# Changing an antibody Fv against the transcription modulator YdgT

The target is the transcription modulator YdgT from Mixta: MTTQDYLLKFRKVNTSESLEKLFDHLNYSLTDDQELMNMYRAADHRRAELVSGGRLFNLGEVPKSVWRYVI

Starting Fv, with heavy chain (HC) and light chain (LC) each numbered sequentially: VH: EVKLVESGGGLVKPGGSLKLSCAASGFRFMLHTMSWIRQTPEKRLEWVATIGGLTEDEYYPDSVKGRFTISKDNARNTLYLQMSSLRSGDTALYYCTRSHPTTYALDVWGQGTTVTVSS VL: DVLMTQTPLSLPVSLGDQASISCRSSQSLLNRDGNTYFEWYLQKPGQSPKLLIYKVSNRASGVPDRFSGSGSGTDFTLKISRVEAEDLGVYYCFQSLAGVFTFGSGTKLEIK

Folding the sequences together gives this model.
Amino acid sequence: MTTQDYLLKFRKVNTSESLEKLFDHLNYSLTDDQELMNMYRAADHRRAELVSGGRLFNLGEVPKSVWRYVI
Amino acid sequence: EVKLVESGGGLVKPGGSLKLSCAASGFRFMLHTMSWIRQTPEKRLEWVATIGGLTEDEYYPDSVKGRFTISKDNARNTLYLQMSSLRSGDTALYYCTRSHPTTYALDVWGQGTTVTVSS
Amino acid sequence: DVLMTQTPLSLPVSLGDQASISCRSSQSLLNRDGNTYFEWYLQKPGQSPKLLIYKVSNRASGVPDRFSGSGSGTDFTLKISRVEAEDLGVYYCFQSLAGVFTFGSGTKLEIK
């Protein structure tokens, strides 16, 4: 699955708690390095959306100022 | 076993430079945010630098900004801290730390490497 | 800067006592995602700090249930219901709001 595919999975949930449960499940179940990288990038992107009031951004379009809330 | 081992500490004069290393093992290094935390002789803990896992964005407090640079080599599973313009106030035990990906808590610490800045 | 004020700086106890350690921040630690990224760390003599409590009240893996964290906003408390010898050391609170990381000054838990 691509980063965009994982992002669409994460967008089905709208709270930090539900996001992190889905992340933990995928982090436990995935073993392929490229899949994990794609999933981690999508999770960070969705975390950035949630700290922005749930505003959706295209991949690569999260403002730099938002990323300091996702560390 | 998840493990962090710091090295490169030593005695250095004010204004000098030193590069610390942290060897990581037992986890997928490139995926985790990593930080340097220092402990002063007075036993205070102070944040020094952070580098994002996949983003590799760098964050510094004002006290070290412009003097210290965090970096990493994913192929060697190694975190670095390049220190320059060292002052006596930089004397400390320097810890390498790993952030948990969901809680951001510092869930793994090394034993530290000592930096002494003295005339 | 976010200041973290710990009290007391030294807490002498007898084994089996309850202990309570306070940490106050100079501003609210509530992140925009609704989480409070506030931790307690324990540094035992001769050891590195270790994570004890994360997100205010969650015990890290292997931490006994005699440790409990509470608080919100600016005021946070760590309680130890029955102090054991392995609990002795220095306790640090920690916050990570908006990429600015601050530790409290530490509280030394020691035997009377």

All structures and effects on binding described here come from computational prediction, not from experiments.

Round 1. LC F101W in CDR-L3 caused a large decrease in predicted affinity. The phenylalanine had rested against I71, the target's last residue, whereas the tryptophan variant could not be placed reliably on the target. The larger indole ring may not have fitted the space available. The starting sequence remained the working design.

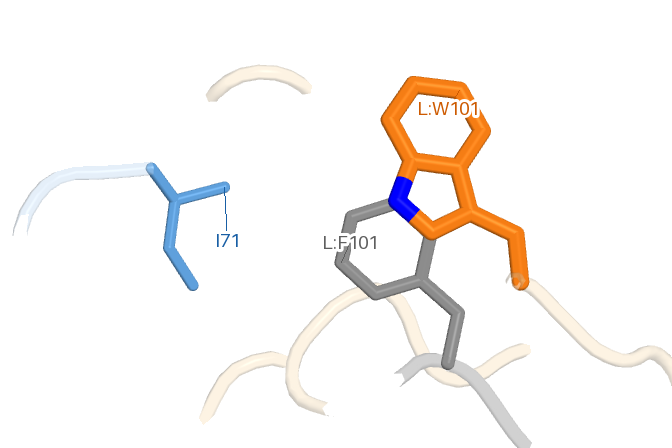
LC F101W beside target I71, with the old side chain in gray, the new one in orange and target residues in blue. Here and below, any dashes link polar atoms that lie close in one sampled model; a bond that most other predictions lack is treated as absent in the text.

Round 2. LC D33E in CDR-L1 was predicted to be severely damaging. The aspartate had touched target V51, but with glutamate the model found no convincing binding arrangement. Since both residues are acidic, the extra length was the likely problem. The substitution was dropped.

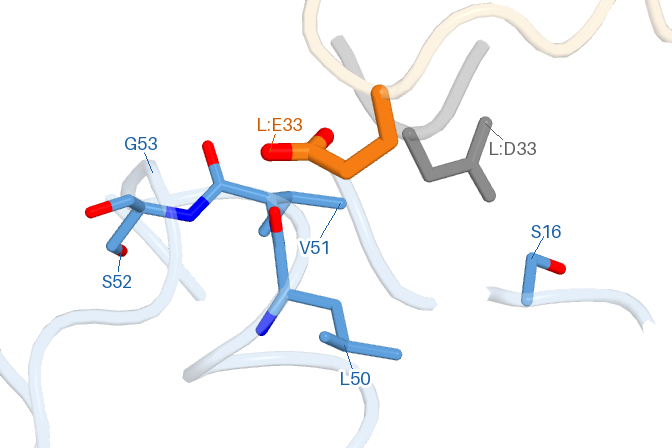
LC D33E laid onto the earlier design's pose, near target S16, L50, V51, S52 and G53.

Round 3. With HC T33I in CDR-H1, predicted affinity fell sharply. The threonine had made no consistent contact with the target, and the variant gave no dependable complex, so contacts did not explain the loss. A larger side chain without the hydroxyl may have disturbed the neighboring loops. Threonine was kept.

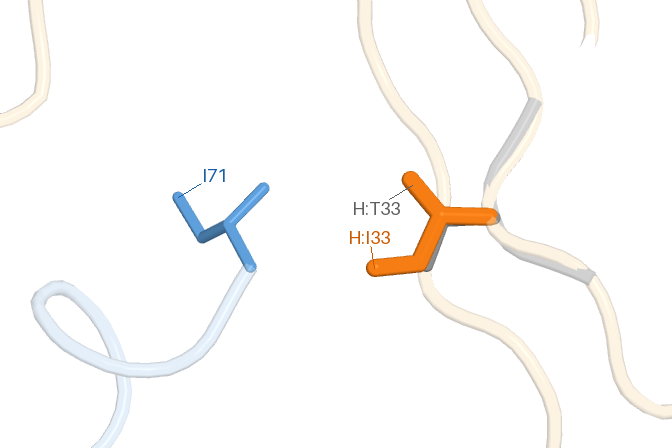
HC T33I laid onto the earlier design's pose, with target I71.

Round 4. LC D33N decreased predicted affinity. Where aspartate had sat against target V51, asparagine only grazed V51 and S16. Elsewhere, HC Y59 lost contact with target I71, and LC A98 with target Y69. Asparagine is about the same size as aspartate but neutral, so together with round 2 this suggested that both charge and length mattered here. The working design was unchanged.

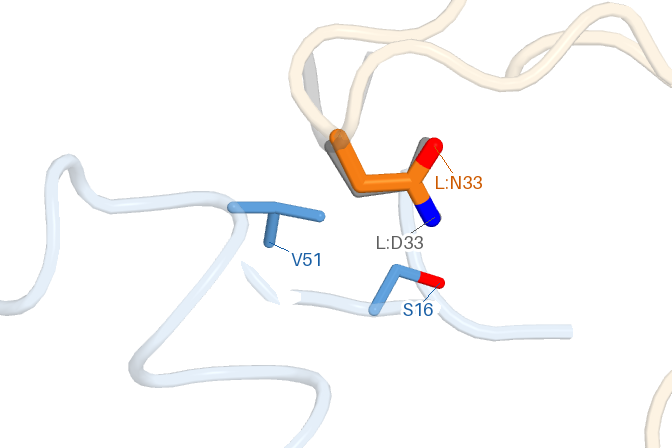
LC D33N with target S16 and V51.

Round 5. HC R28T in CDR-H1 was predicted to be tolerated, leaving affinity about the same. The arginine had formed a salt bridge with target D33, hydrogen-bonded to the backbone of target T31 and leaned on target L36. The short threonine held none of these contacts, which implied that arginine had brought little net benefit despite its many interactions. With no gain, the substitution was not adopted.

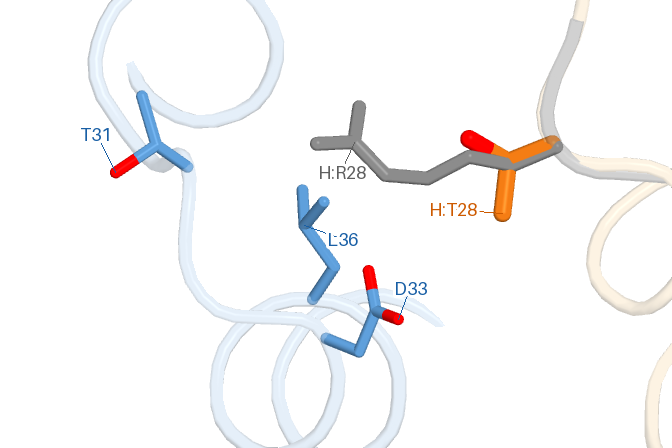
HC R28T with target T31, D33 and L36.

Round 6. HC Y104F in CDR-H3 left predicted affinity essentially unchanged. Phenylalanine preserved the tyrosine's contact with target I71 and also met target R47. The tyrosine hydroxyl therefore seemed dispensable, but removing it offered no clear advantage, and the working design stayed as it was.

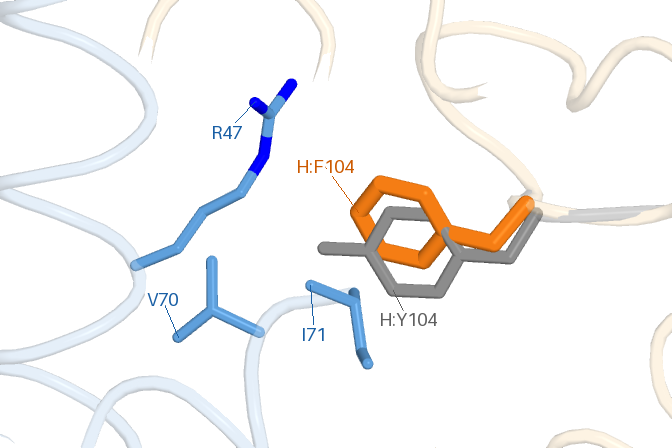
HC Y104F with target R47, V70 and I71.

Round 7. HC R28K increased predicted affinity. Lysine retained the salt bridge with target D33 and the contact with target L36, while giving up the hydrogen bond to the target T31 backbone. Its slimmer charged tip may have suited this acidic, partly hydrophobic patch better than arginine's broad guanidinium group, although the contacts alone did not account for the gain. This variant became the working design.

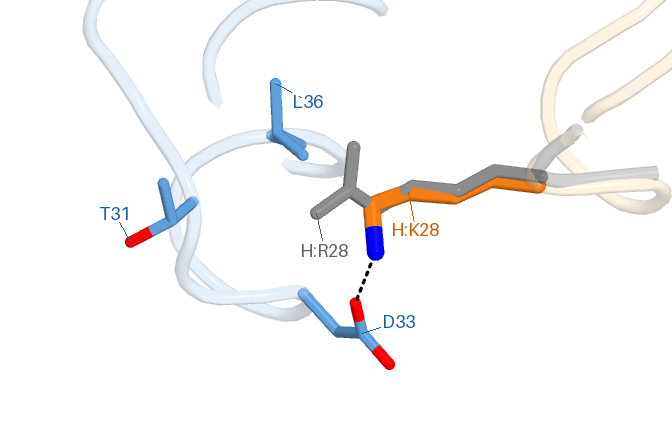
HC R28K with target T31, D33 and L36.

Round 8. LC D33E, now tried alongside HC K28, again lowered predicted affinity steeply. This time a complex could be examined: glutamate reached target L50 as well as V51, but the neighboring LC R32 lost both its hydrogen bond and its packing with target Y69. The longer side chain may have shifted CDR-L1, so that the added contact came at the expense of the loop's fit. Aspartate was retained.

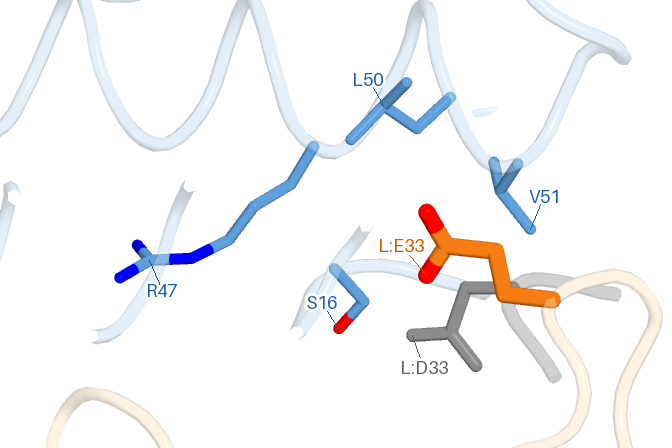
LC D33E with target S16, R47, L50 and V51.

Round 9. LC G99V in CDR-L3 was predicted to be highly damaging. The glycine backbone had hydrogen-bonded to the backbone of target R68, and the valine variant yielded no trustworthy placement. Glycine permits close approach and backbone angles that a branched residue cannot easily adopt, and either property could have been needed here. The substitution was discarded.

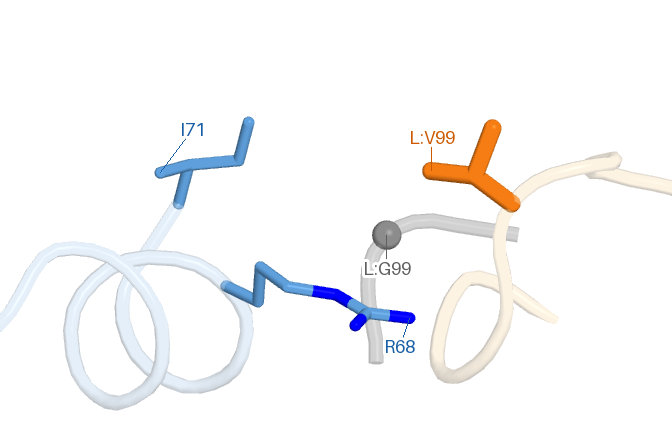
LC G99V with target R68 and I71.

Round 10. Predicted affinity decreased with LC N35G in CDR-L1. Asparagine had formed a hydrogen bond with target S16, whereas glycine had no lasting contact with the target. Losing that bond was the simplest explanation, possibly compounded by a more flexible loop. The working design kept its asparagine.

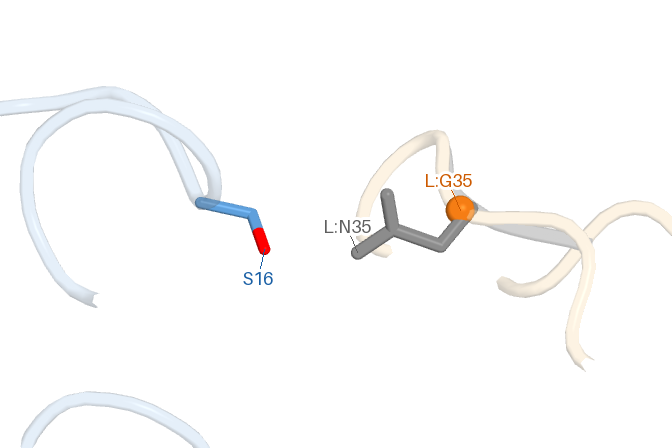
LC N35G with target S16.

Round 11. HC T102S in CDR-H3 was predicted to be advantageous. Threonine had pressed against target E20 and F23; serine stayed against F23 and formed a hydrogen bond with E20. In addition, the backbone of HC P101 gained a hydrogen bond to target R47, and HC L31 came into contact with target L36. Removing the methyl group may have let the loop settle closer while keeping a hydroxyl for the acidic surface. The substitution joined HC R28K in the working design.

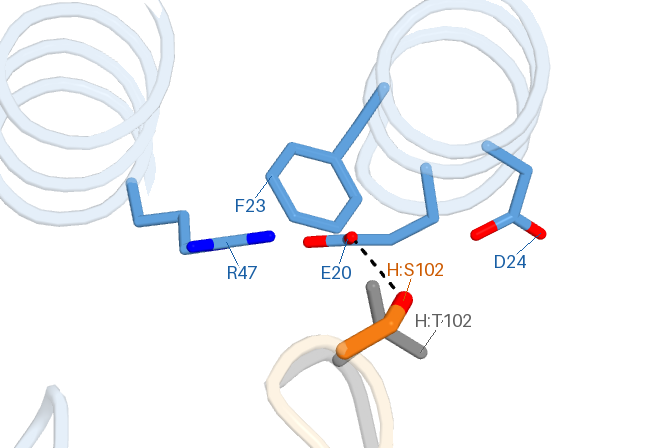
HC T102S with target E20, F23, D24 and R47.

Round 12. LC R32L in CDR-L1 had no appreciable effect on predicted affinity. Arginine had lain against target V51 and Y69 and hydrogen-bonded to Y69, while leucine touched only V51. The hydrogen bond between HC S102 and target E20 also disappeared. Hydrophobic contact with V51 may have been enough at this position, but it brought no improvement, so arginine stayed.

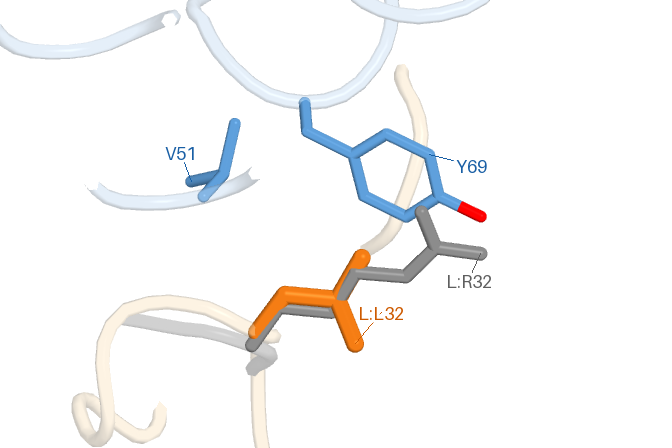
LC R32L with target V51 and Y69.

Round 13. HC S102D produced a large drop in predicted affinity. Serine had hydrogen-bonded to target E20 and touched target F23, and no credible complex emerged with aspartate. The substitution would have put a negative charge near target E20 and D24, making repulsion a plausible cause, especially as neutral threonine and serine had both been accommodated. Serine was kept.

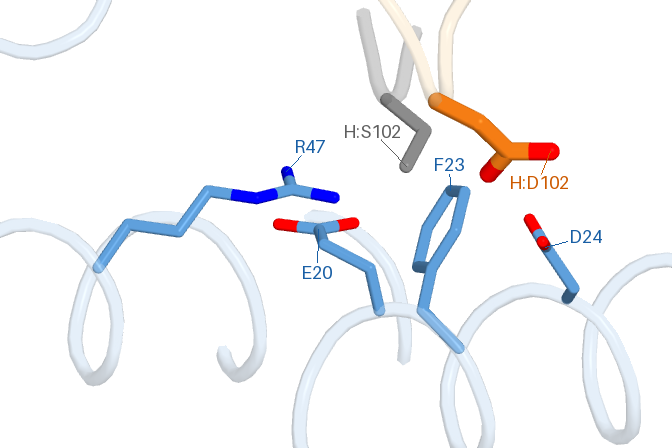
HC S102D laid onto the earlier design's pose, near target E20, F23, D24 and R47.

Round 14. HC L54Q in CDR-H2 was predicted to be tolerated, with little change in affinity. Leucine had contacted target M37; glutamine instead lay against target R41 and D44 and hydrogen-bonded to D44. New contacts also appeared between HC T55 and target W67, HC Y59 and target R68, and HC S102 and target E20. The polar interactions may merely have offset the lost hydrophobic one, and the substitution was not carried forward.

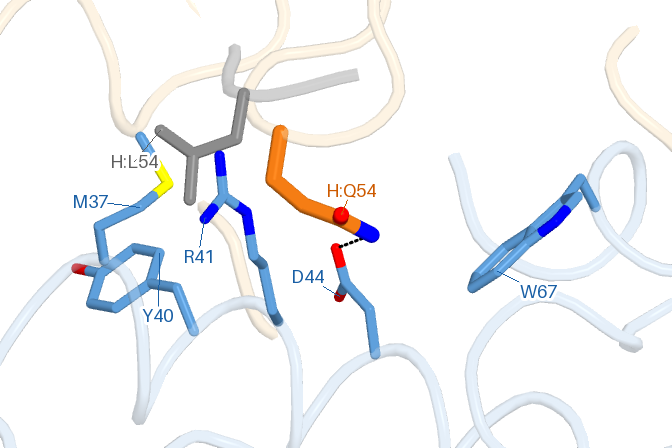
HC L54Q with target M37, Y40, R41, D44 and W67.

Round 15. Predicted affinity increased with HC Y104R. Tyrosine had only rested against target I71, whereas arginine contacted both V70 and I71 and hydrogen-bonded to the backbone of target Y69 and V70. HC S102 moved its hydrogen bond from target E20 to D24 while packing against E20, HC Y59 gained contact with target R68, and LC F101 lost contact with target I71. A long hydrogen-bond donor probably suited the exposed backbone at the target's C-terminus, which neither aromatic residue had bonded to. The substitution entered the working design.

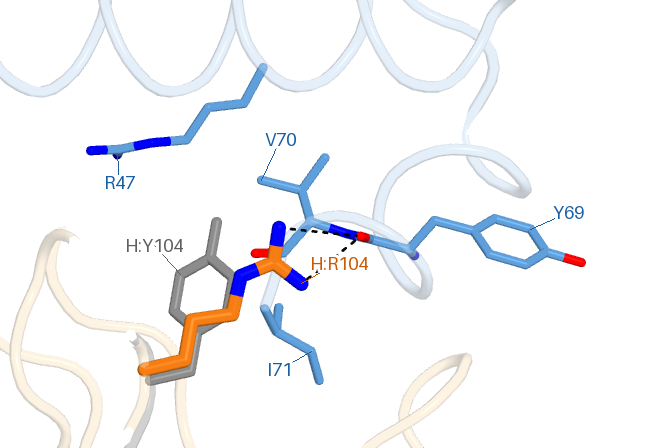
HC Y104R with target R47, Y69, V70 and I71.

Round 16. HC A105S in CDR-H3 made no real difference to predicted affinity. Neither alanine nor serine engaged the target consistently, so the added hydroxyl apparently had no partner there. The neighboring HC R104 lost its contact with target I71 without an evident penalty. Alanine was retained.

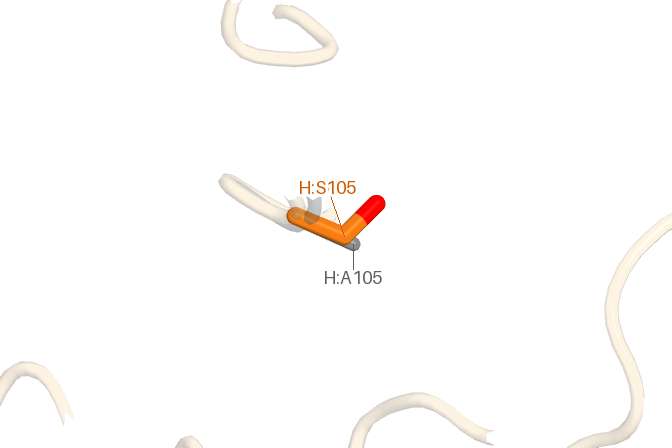
HC A105S, with no target residue close enough to be drawn.

The best design overall was the working design from round 15, carrying HC R28K, T102S and Y104R with an unchanged LC. Its predicted affinity was far higher than that of the start, and its interface was modelled with confidence.

Final design: VH: EVKLVESGGGLVKPGGSLKLSCAASGFKFMLHTMSWIRQTPEKRLEWVATIGGLTEDEYYPDSVKGRFTISKDNARNTLYLQMSSLRSGDTALYYCTRSHPSTRALDVWGQGTTVTVSS VL: DVLMTQTPLSLPVSLGDQASISCRSSQSLLNRDGNTYFEWYLQKPGQSPKLLIYKVSNRASGVPDRFSGSGSGTDFTLKISRVEAEDLGVYYCFQSLAGVFTFGSGTKLEIK

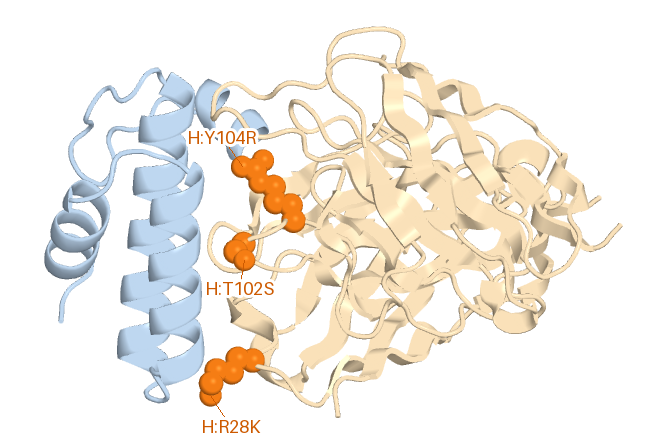
The whole final complex, with the target in pale blue, the binder in pale orange and the side chains that differ from the start as orange spheres.

Against this target, the predictions favored a small, neutral hydroxyl residue at HC 102, facing target E20, F23 and D24, and arginine at HC 104, bonding to the backbone of target Y69 and V70. Lysine was the preferred residue tried at HC 28, beside target D33 and L36. HC M30, L31 and L54 covered the hydrophobic patch formed by target L36, M37 and Y40, and HC P101 sat against target F23 and Y40; of these, only HC 54 was varied, and it also accepted glutamine.

On the LC, the predictions favored keeping D33 beside target V51, N35 for its hydrogen bond to target S16, and G99 against the backbone of target R68. LC 32 was more permissive, accepting leucine as well as arginine. They disfavored a negative charge at HC 102, a longer or neutral replacement for LC D33, removal of the LC N35 side chain, and the bulkier residues tried at HC 33, LC 99 and LC 101.